# Reading a nanobody interface on a YraN family protein

The target is a YraN family protein from Bdellovibrionales, or possibly one domain of it. The site spans strands, neighbouring loops and part of a helix, and mixes aromatic, aliphatic and charged side chains.

Target sequence: MIFLLQKNNWVLEFQRFKTVVAEVDLIFSKDDRIFLIEVKKLNDDWRAFQRVGRNQYFSLQKNLVYLSTRLPAFRFESFVCWVDRLNRISFVRVD

Starting nanobody sequence: DVQLQASGGGSVQAGGSLRLSCVASQNISTIFSIGWYRQVPGSQRERVALIMADGIDYAGSVEGRFTISRDNAKNSIYLQMNNLKPEDSAVYYCRALYRGRYWGQGTQVTVSS

The predicted pose of the binder on its target:
Amino acid sequence: MIFLLQKNNWVLEFQRFKTVVAEVDLIFSKDDRIFLIEVKKLNDDWRAFQRVGRNQYFSLQKNLVYLSTRLPAFRFESFVCWVDRLNRISFVRVD
Amino acid sequence: DVQLQASGGGSVQAGGSLRLSCVASQNISTIFSIGWYRQVPGSQRERVALIMADGIDYAGSVEGRFTISRDNAKNSIYLQMNNLKPEDSAVYYCRALYRGRYWGQGTQVTVSS
């Protein structure tokens, strides 16, 4: 996953980044965009996509607000990245 | 805007040490993230070590060998590089995230075997 994003000019900014409000698994940037990414493992059929858990949604939203206030020149987006047993990935945007 | 002035590069034998310095024109205690990237010709800049509000992040290839620190009174950060290897040879850049993305000029580090 990290290699594929970097191959497309995404810059890995942080891993397991702790703020005063919550932890973020991965933060990437590209130009003026900053991506907050939470990584989850899928142990079952990928067609049974789960909704984003309440705790992960809450953590992502806390950091979205916190970081966007401190970095106003950037546009923030948040995602949950699902990784299955075959290392196939899918991104789900979380508004 | 943030202006960044990096220094301290040079040539050293493998196993040696160097210390890089970066002076910021802004109070670094208000900067979200400040730290070091490096670039080998033909490659993208890669993260080396970053300081953010509540933590320090190292690239795996340098963890245990490099130490980033800051002196808020001098608006400066430092990179202590120990047990240097030839693969650490690169141009090192200081970078800040503060309202935007800001880069200093590069300083060359060359490690000979």
């Amino acid at each position: 996953m990290i290699f594929l994003l970097q191959k497309n000019n995404w810059v890995l900014e942080f891993q397991r980044f702790k703020t005063v409000v919550a932890e973020v698994d991965l933060i990437f940037s590209k130009d003026d965009r900053i991506f907050l990414i939470e990584v989850k493992k899928l142990n079952d059929d990928w067609r049974a996509f789960q909704r984003v858990g309440r705790n992960q949604y809450f953590s992502l939203q806390k950091n979205l607000v916190y970081l966007s206030t401190r970095l106003p020149a950037f546009r923030f987006e948040s995602f949950v990245c699902w990784v299955d047993r075959l290392n196939r990935i899918s991104f789900v945007r979380v508004d | 805007d943030v202006q960044l002035q990096a220094s301290g590069g040079g040539s050293v034998q493998a196993g040696g040490s160097l210390r890089l310095s970066c002076v910021a024109s802004q109070n670094i205690s208000t900067i979200f993230s400040i730290g070091w990237y490096r670039q080998v010709p033909g490659s993208q800049r890669e993260r080396v070590a970053l300081i953010m509000a509540d933590g320090i992040d190292y690239a795996g290839s340098v963890e245990g060998r490099f130490t980033i620190s800051r002196d808020n009174a001098k608006n400066s950060i430092y990179l202590q590089m120990n047990n240097l290897k030839p693969e650490d040879s690169a141009v090192y850049y200081c970078r800040a995230l503060y309202r935007g993305r800001y880069w200093g000029q590069g300083t060359q580090v060359t490690v000979s075997s």

Every structure and every effect on binding described here comes from computation, not experiment. Residues are numbered sequentially along each chain, without an antibody numbering scheme. Mutations always belong to the nanobody, whose binding loops are CDR1, CDR2 and CDR3. Each variant is built on and compared with the working design, the best one so far.

## Variant 1

In CDR2, Gly55 has no steady contact, while Arg101 in CDR3 forms a salt bridge with target Glu13 and a hydrogen bond to Ser29. What does Gly55Gln/Arg101Asp do?

Predicted binding is weaker, and no reliable pose emerges. Putting a negative charge where a positive one paired with Glu13 is a plausible cause.

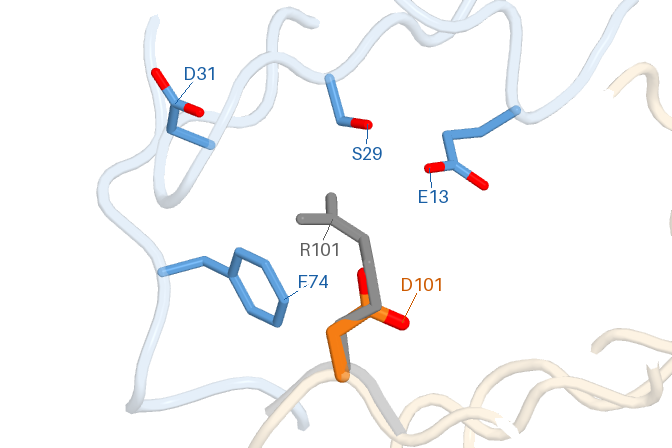
Arg101Asp overlaid on the earlier pose near Glu13 and Ser29, with the old side chain gray, the new one orange and target residues blue. Only one of the repeated predictions is pictured each time, with dashes for its possible hydrogen bonds; some don't hold up in repeat predictions, and the text doesn't count them.

## Variant 2

Arg99 in CDR3 only grazes target Ala73 and Phe74. How does Arg99Lys/Arg101Asp fare?

It reduces predicted binding and leaves the placement uncertain. Lysine preserves the charge at 99, so suspicion again falls on the lost salt bridge.

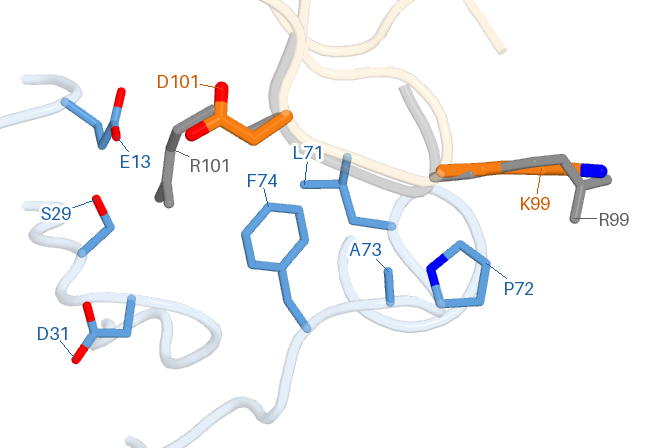
Arg99Lys/Arg101Asp on the earlier pose, near target Glu13, Ala73 and Phe74.

## Variant 3

Ser33 in CDR1 rests against target Phe14. What follows from Ser33Ala/Arg101Asp?

Predicted binding is weaker, without a dependable pose. The shared Arg101Asp suggests that this design relies on its arginine, though that mutation is never tested alone. The starting sequence remains the working design.

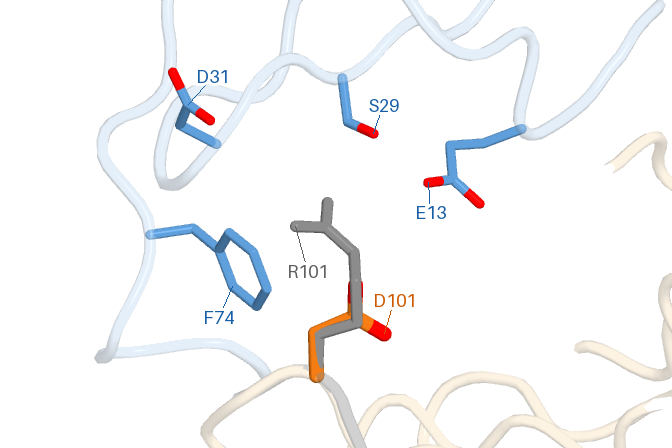
Arg101Asp on the earlier pose, beside target Glu13, Ser29 and Asp31.

## Variant 4

Neither Gly55 nor Tyr98 in CDR3 touches the target consistently. What is the effect of Gly55Gln/Tyr98Thr?

Predicted binding is stronger, and both mutations enter the working design. Gln55 lies against target Phe14, Phe17 and Lys18 and hydrogen-bonds to the Lys18 backbone, while Thr98 brushes Leu71 and Phe74. Glutamine's length and amide probably suit this loop, though either mutation could contribute.

The pose also shifts. Nanobody Phe32 gains target Arg70, Arg47 gains Leu12, and Ala53 gains Phe17. Nanobody Arg101 no longer pairs with Glu13.

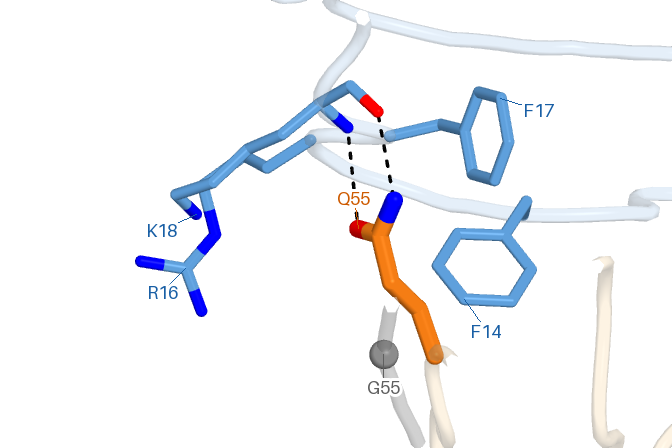
Gly55Gln with target Phe14, Arg16, Phe17 and Lys18.

## Variant 5

Gln55 holds its new contacts, and Arg101 now touches target Phe74 and hydrogen-bonds to Ser29 and the Asp31 backbone. Where does Gln55Lys/Arg101Lys lead?

Predicted binding is much weaker, with no trustworthy pose. Lys55 would bring a positive charge near target Lys18, and Lys101 may not reproduce arginine's hydrogen bonds.

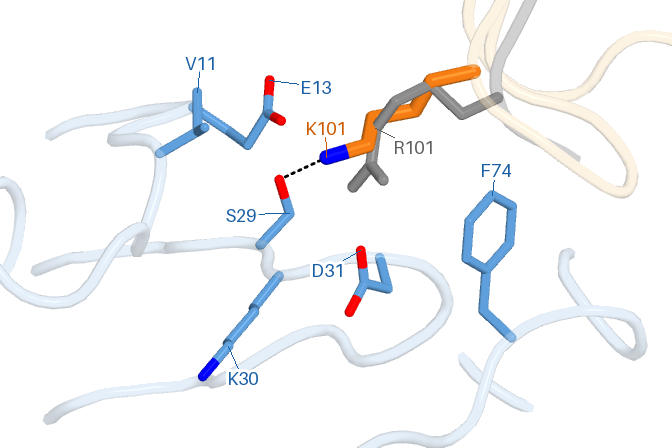
Arg101Lys near target Glu13, Ser29, Asp31 and Phe74.

## Variant 6

Leu50 in CDR2 contacts target Glu13, and Leu97 in CDR3 contacts Phe74. What comes of Leu50Asn/Leu97Arg?

Predicted binding is reduced. In a shifted pose, Asn50 meets target Phe14, while Arg97 forms a salt bridge with Glu13 and hydrogen bonds to Ser29 and the Asp31 backbone. However, nanobody Phe32 leaves target Leu67 and Arg70, and framework Tyr37 loses its hydrogen bond to Glu13. The new polar contacts apparently do not repay these losses.

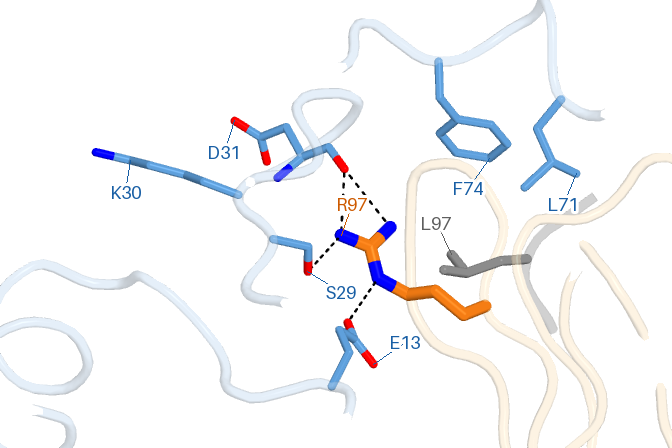
Leu97Arg among target Glu13, Ser29, Asp31 and Phe74.

## Variant 7

Phe32 in CDR1 nestles among target Phe17, Leu67, Arg70 and Leu71, whereas Ile56 in CDR2 skims Phe14. How does Phe32Asp/Ile56Gln compare?

Predicted binding is far weaker, and the pose is unresolved. A short, charged aspartate is probably a poor substitute for a ring on this largely hydrophobic patch.

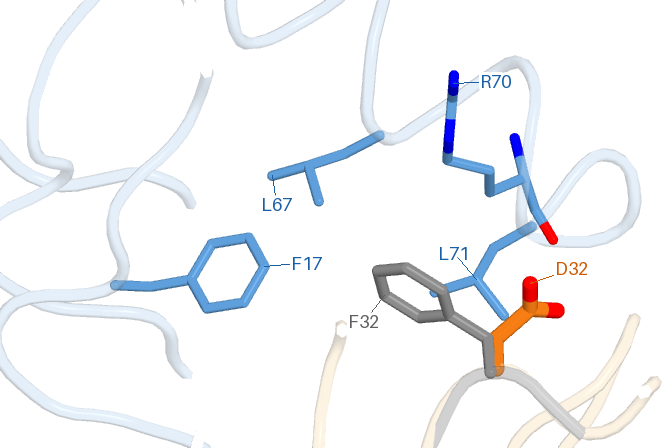
Phe32Asp on the earlier pose, facing target Phe17, Leu67, Arg70 and Leu71.

## Variant 8

Arg95 in CDR3 forms a salt bridge with target Glu13, and Arg101 reaches Ser29, Asp31 and Phe74. What happens with Arg95Ser/Arg101Trp?

Predicted binding is sharply reduced, with no convincing placement. Serine cannot maintain the salt bridge, which may leave Glu13 poorly compensated. Tryptophan's bulk could also interfere.

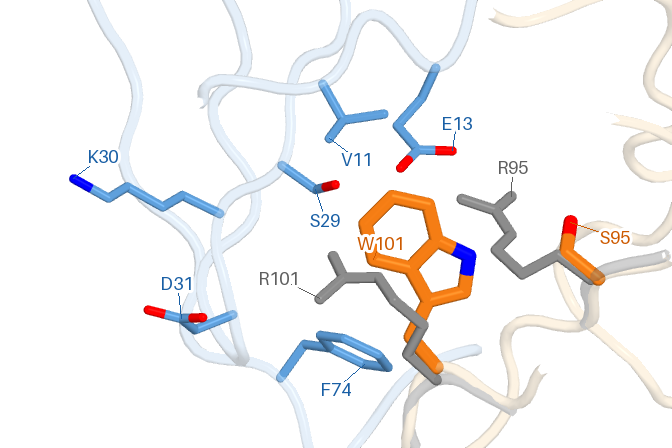
Arg95Ser/Arg101Trp on the earlier pose, near target Glu13, Ser29 and Phe74.

## Variant 9

Met52 in CDR2 lies against target Phe14 and Phe17, and Gly100 in CDR3 just reaches Phe74. What does Met52Val/Gly100Phe change?

Predicted binding becomes much weaker, and the model finds no secure pose. Valine may be too short to span both rings, or replacing the flexible glycine may strain CDR3.

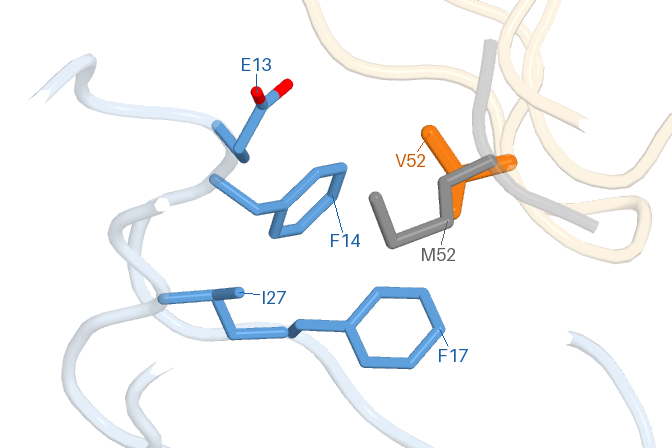
Met52Val beside target Phe14 and Phe17.

## Variant 10

Phe32 covers the hydrophobic patch, while Asp57 in CDR2 touches target Phe14 and hydrogen-bonds to the Gln15 backbone. What is expected of Phe32Gly/Asp57Glu?

Much weaker binding is predicted, with the placement in doubt. Glycine removes the ring's packing entirely, and glutamate's extra carbon may misalign the hydrogen bond.

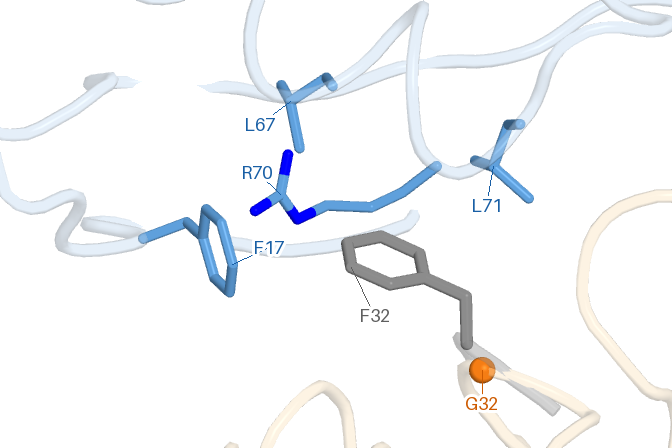
Phe32Gly on the earlier pose, opposite target Phe17, Leu67, Arg70 and Leu71.

## Variant 11

With those same contacts in place, how does Phe32Leu/Asp57Ser perform?

Again predicted binding is greatly reduced and no pose is credible. Leucine is hydrophobic but smaller, and serine may not reach the target's Gln15 backbone. The two effects cannot be separated.

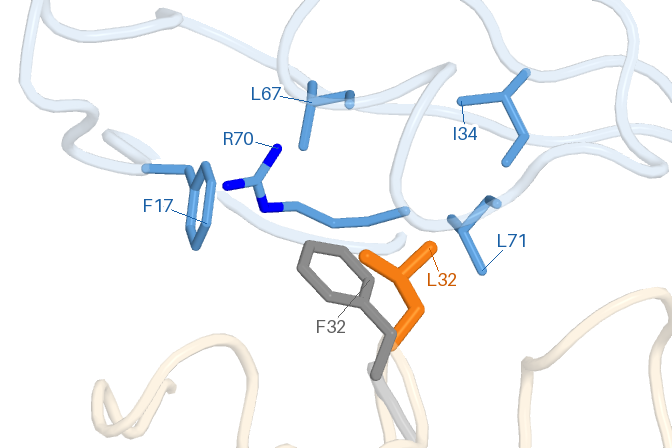
Phe32Leu on the earlier pose, near target Phe17, Leu67 and Leu71.

## Variant 12

Gln55 hydrogen-bonds to the target's Lys18 backbone, and Leu97 leans on Phe74. What results from Gln55Phe/Leu97Val?

Predicted binding is far weaker, with no settled pose. A phenyl ring cannot replace the amide's hydrogen bond, and valine may fall short of Phe74.

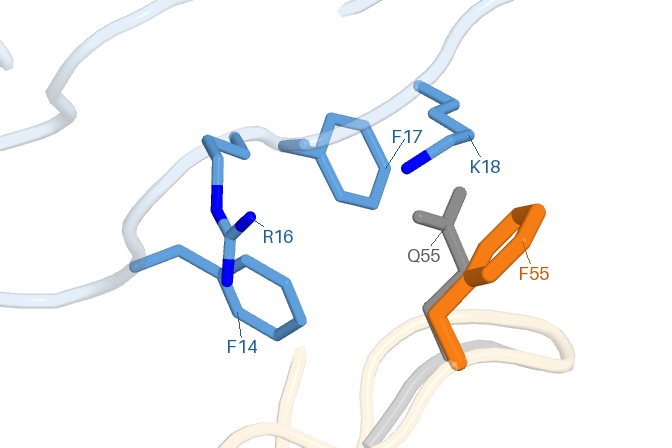
Gln55Phe on the earlier pose, alongside target Phe14, Phe17 and Lys18.

## Variant 13

Ile56 lightly touches target Phe14, and Asp57 engages Phe14 and the Gln15 backbone. What does Ile56Glu/Asp57Thr bring?

Predicted binding is weaker. Glu56 makes no lasting contact, and Thr57 touches target Phe17 without the backbone hydrogen bond. As the pose shifts, nanobody Phe32 trades target Leu67 and Arg70 for Ile34, Phe74 and Phe76, and Tyr37 loses its bond to Glu13. Asp57 may help keep the whole interface aligned.

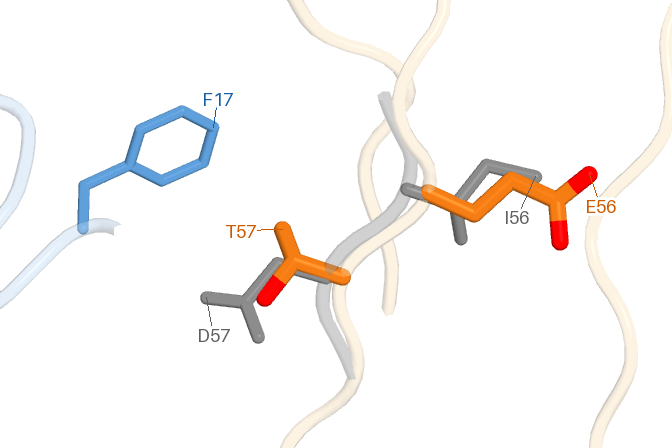
Ile56Glu/Asp57Thr near target Phe17, with the old nanobody laid onto the new pose.

## Variant 14

Gln55 and Asp57 each combine packing with a hydrogen bond to the target backbone. How does Gln55Met/Asp57Val turn out?

Predicted binding is greatly reduced, and the placement is unreliable. Neither new side chain is a good hydrogen-bond partner, suggesting that packing alone is insufficient here.

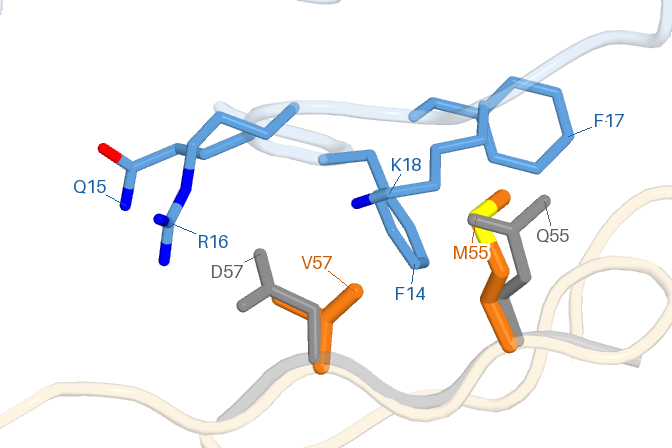
Gln55Met/Asp57Val on the earlier pose, along target Phe14, Gln15, Phe17 and Lys18.

## Variant 15

Ala53 in CDR2 touches target Phe17, and Leu97 touches Phe74. What is the outcome of Ala53Asp/Leu97Met?

Predicted binding is improved, and the working design takes on both mutations. Asp53 keeps target Phe17 and adds a hydrogen bond to Tyr66, while the longer, flexible Met97 reaches Leu71 as well as Phe74. Each preserves a contact and adds another, so either could explain the gain.

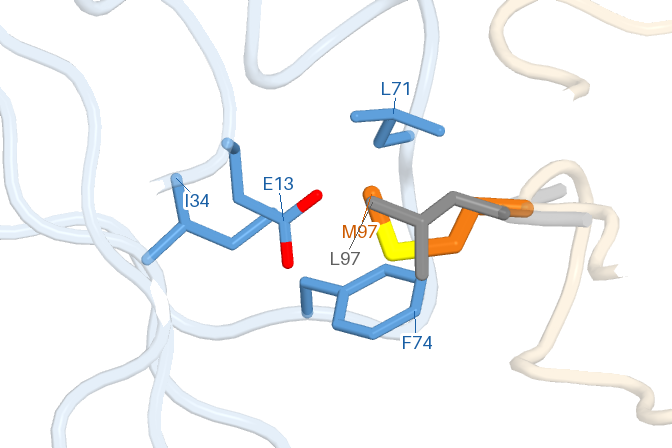
Leu97Met near target Leu71 and Phe74.

## Variant 16

Phe32 now sits on target Leu67, Arg70 and Leu71, and Gln55 still engages Phe14, Phe17 and Lys18. What does Phe32Leu/Gln55Tyr do?

Predicted binding is much weaker. Leu32 retains only target Leu71, and Tyr55 only Lys18, without the hydrogen bond. The pose moves, adding some packing but breaking the bonds from framework Tyr37 and Arg47 to target Glu13. Poorer fit in the loops seems to spread to the framework.

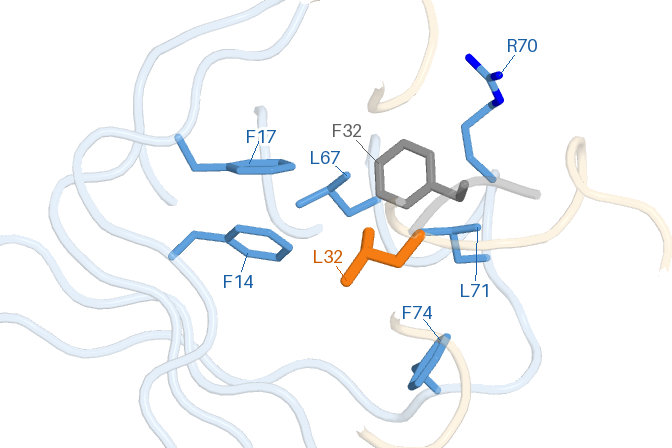
Phe32Leu facing target Leu67, Arg70 and Leu71.

## Variant 17

Ser33 now has no steady contact. Arg101 touches target Asp31 and Phe74 and hydrogen-bonds to Ser29 and the Asp31 backbone. How does Ser33Ala/Arg101Asp fare in this setting?

Predicted binding is far stronger, and this becomes the working design. Ala33 makes no steady contact, and Asp101 keeps only target Phe74. Elsewhere, nanobody Tyr37 packs against target Glu13, Leu50 gains Phe14, and Arg47 exchanges packing on Leu12 for a backbone hydrogen bond, while Met97 loses Leu71.

These small changes do not readily explain so large a gain. The same pair weakened predicted binding in variant 3, perhaps because Arg101 then paired with Glu13 and Ser33 touched Phe14. Neither contact is at stake here.

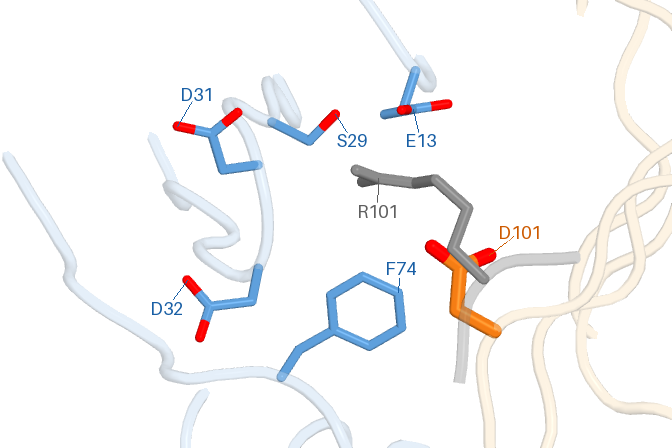
Arg101Asp near target Glu13, Ser29, Asp31 and Phe74.

## Variant 18

Phe32 contacts target Leu67, Arg70 and Leu71, and Leu50 spans Glu13 and Phe14. What follows from Phe32Glu/Leu50Val?

Predicted binding is reduced. Nanobody Glu32 and Asp53 both form salt bridges with target Arg70, but Glu32 misses Leu67 and Val50 keeps only Phe14. Asp53 also loses its bond to target Tyr66, and Gln55 loses Phe14. Charge pairing seems not to offset the lost fit.

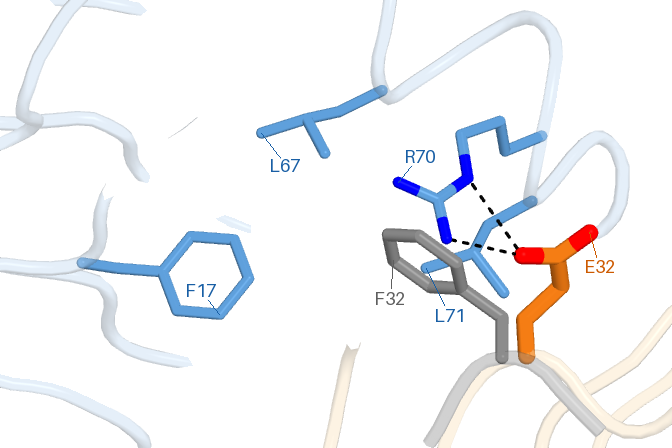
Phe32Glu among target Leu67, Arg70 and Leu71.

## Variant 19

Phe32 has the same three partners, and Tyr58 in CDR2 grazes target Gln15. What is the effect of Phe32Gln/Tyr58Asn?

Predicted binding is weaker. Gln32 keeps target Arg70 and Leu71 but misses Leu67, Asn58 makes no steady contact, and Asp53 again loses Tyr66. The ring at 32 probably covers this helix better than a slim polar chain.

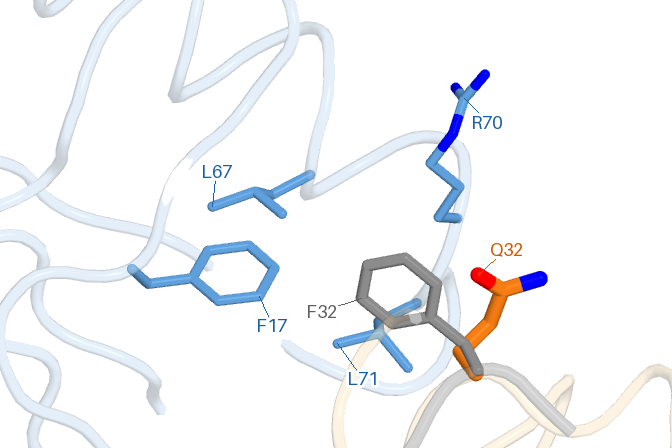
Phe32Gln beside target Leu67, Arg70 and Leu71.

## What the target wants from a binder

Variant 17 is the best overall, carrying Ser33Ala/Ala53Asp/Gly55Gln/Leu97Met/Tyr98Thr/Arg101Asp. Its modelled interface is confident, and its predicted binding is far stronger than at the start.

Final sequence: DVQLQASGGGSVQAGGSLRLSCVASQNISTIFAIGWYRQVPGSQRERVALIMDDQIDYAGSVEGRFTISRDNAKNSIYLQMNNLKPEDSAVYYCRAMTRGDYWGQGTQVTVSS

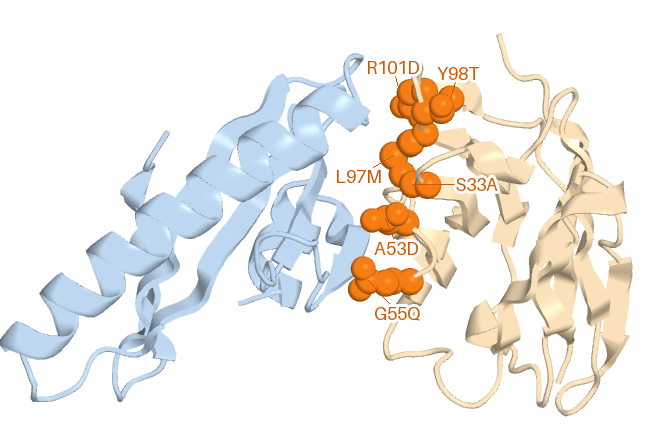
The final complex, with the target pale blue, the nanobody pale orange and side chains that differ from the start as orange spheres.

Because mutations came in pairs, individual preferences are inferences. The predictions favor hydrophobic coverage from four nanobody positions: aromatic Phe32 on target Leu67, Arg70 and Leu71, Leu50 and Met52 around Phe14 and Phe17, and Met97 on Phe74.

They also favor polar side chains of the right reach. Nanobody Gln55 and Asp57 bond to the target backbone at Lys18 and Gln15, and Asp53 bonds to Tyr66. Target Glu13 takes a salt bridge from Arg95 and hydrogen bonds from framework Tyr37 and Arg47. Asp101 with Ala33 is favored only in the later setting, where position 101 no longer pairs with Glu13.

The changes to avoid, by these predictions, are replacing the ring at 32, shortening the hydrophobic side chains, giving up the backbone hydrogen bonds or Arg95, and adding salt bridges at the expense of packing.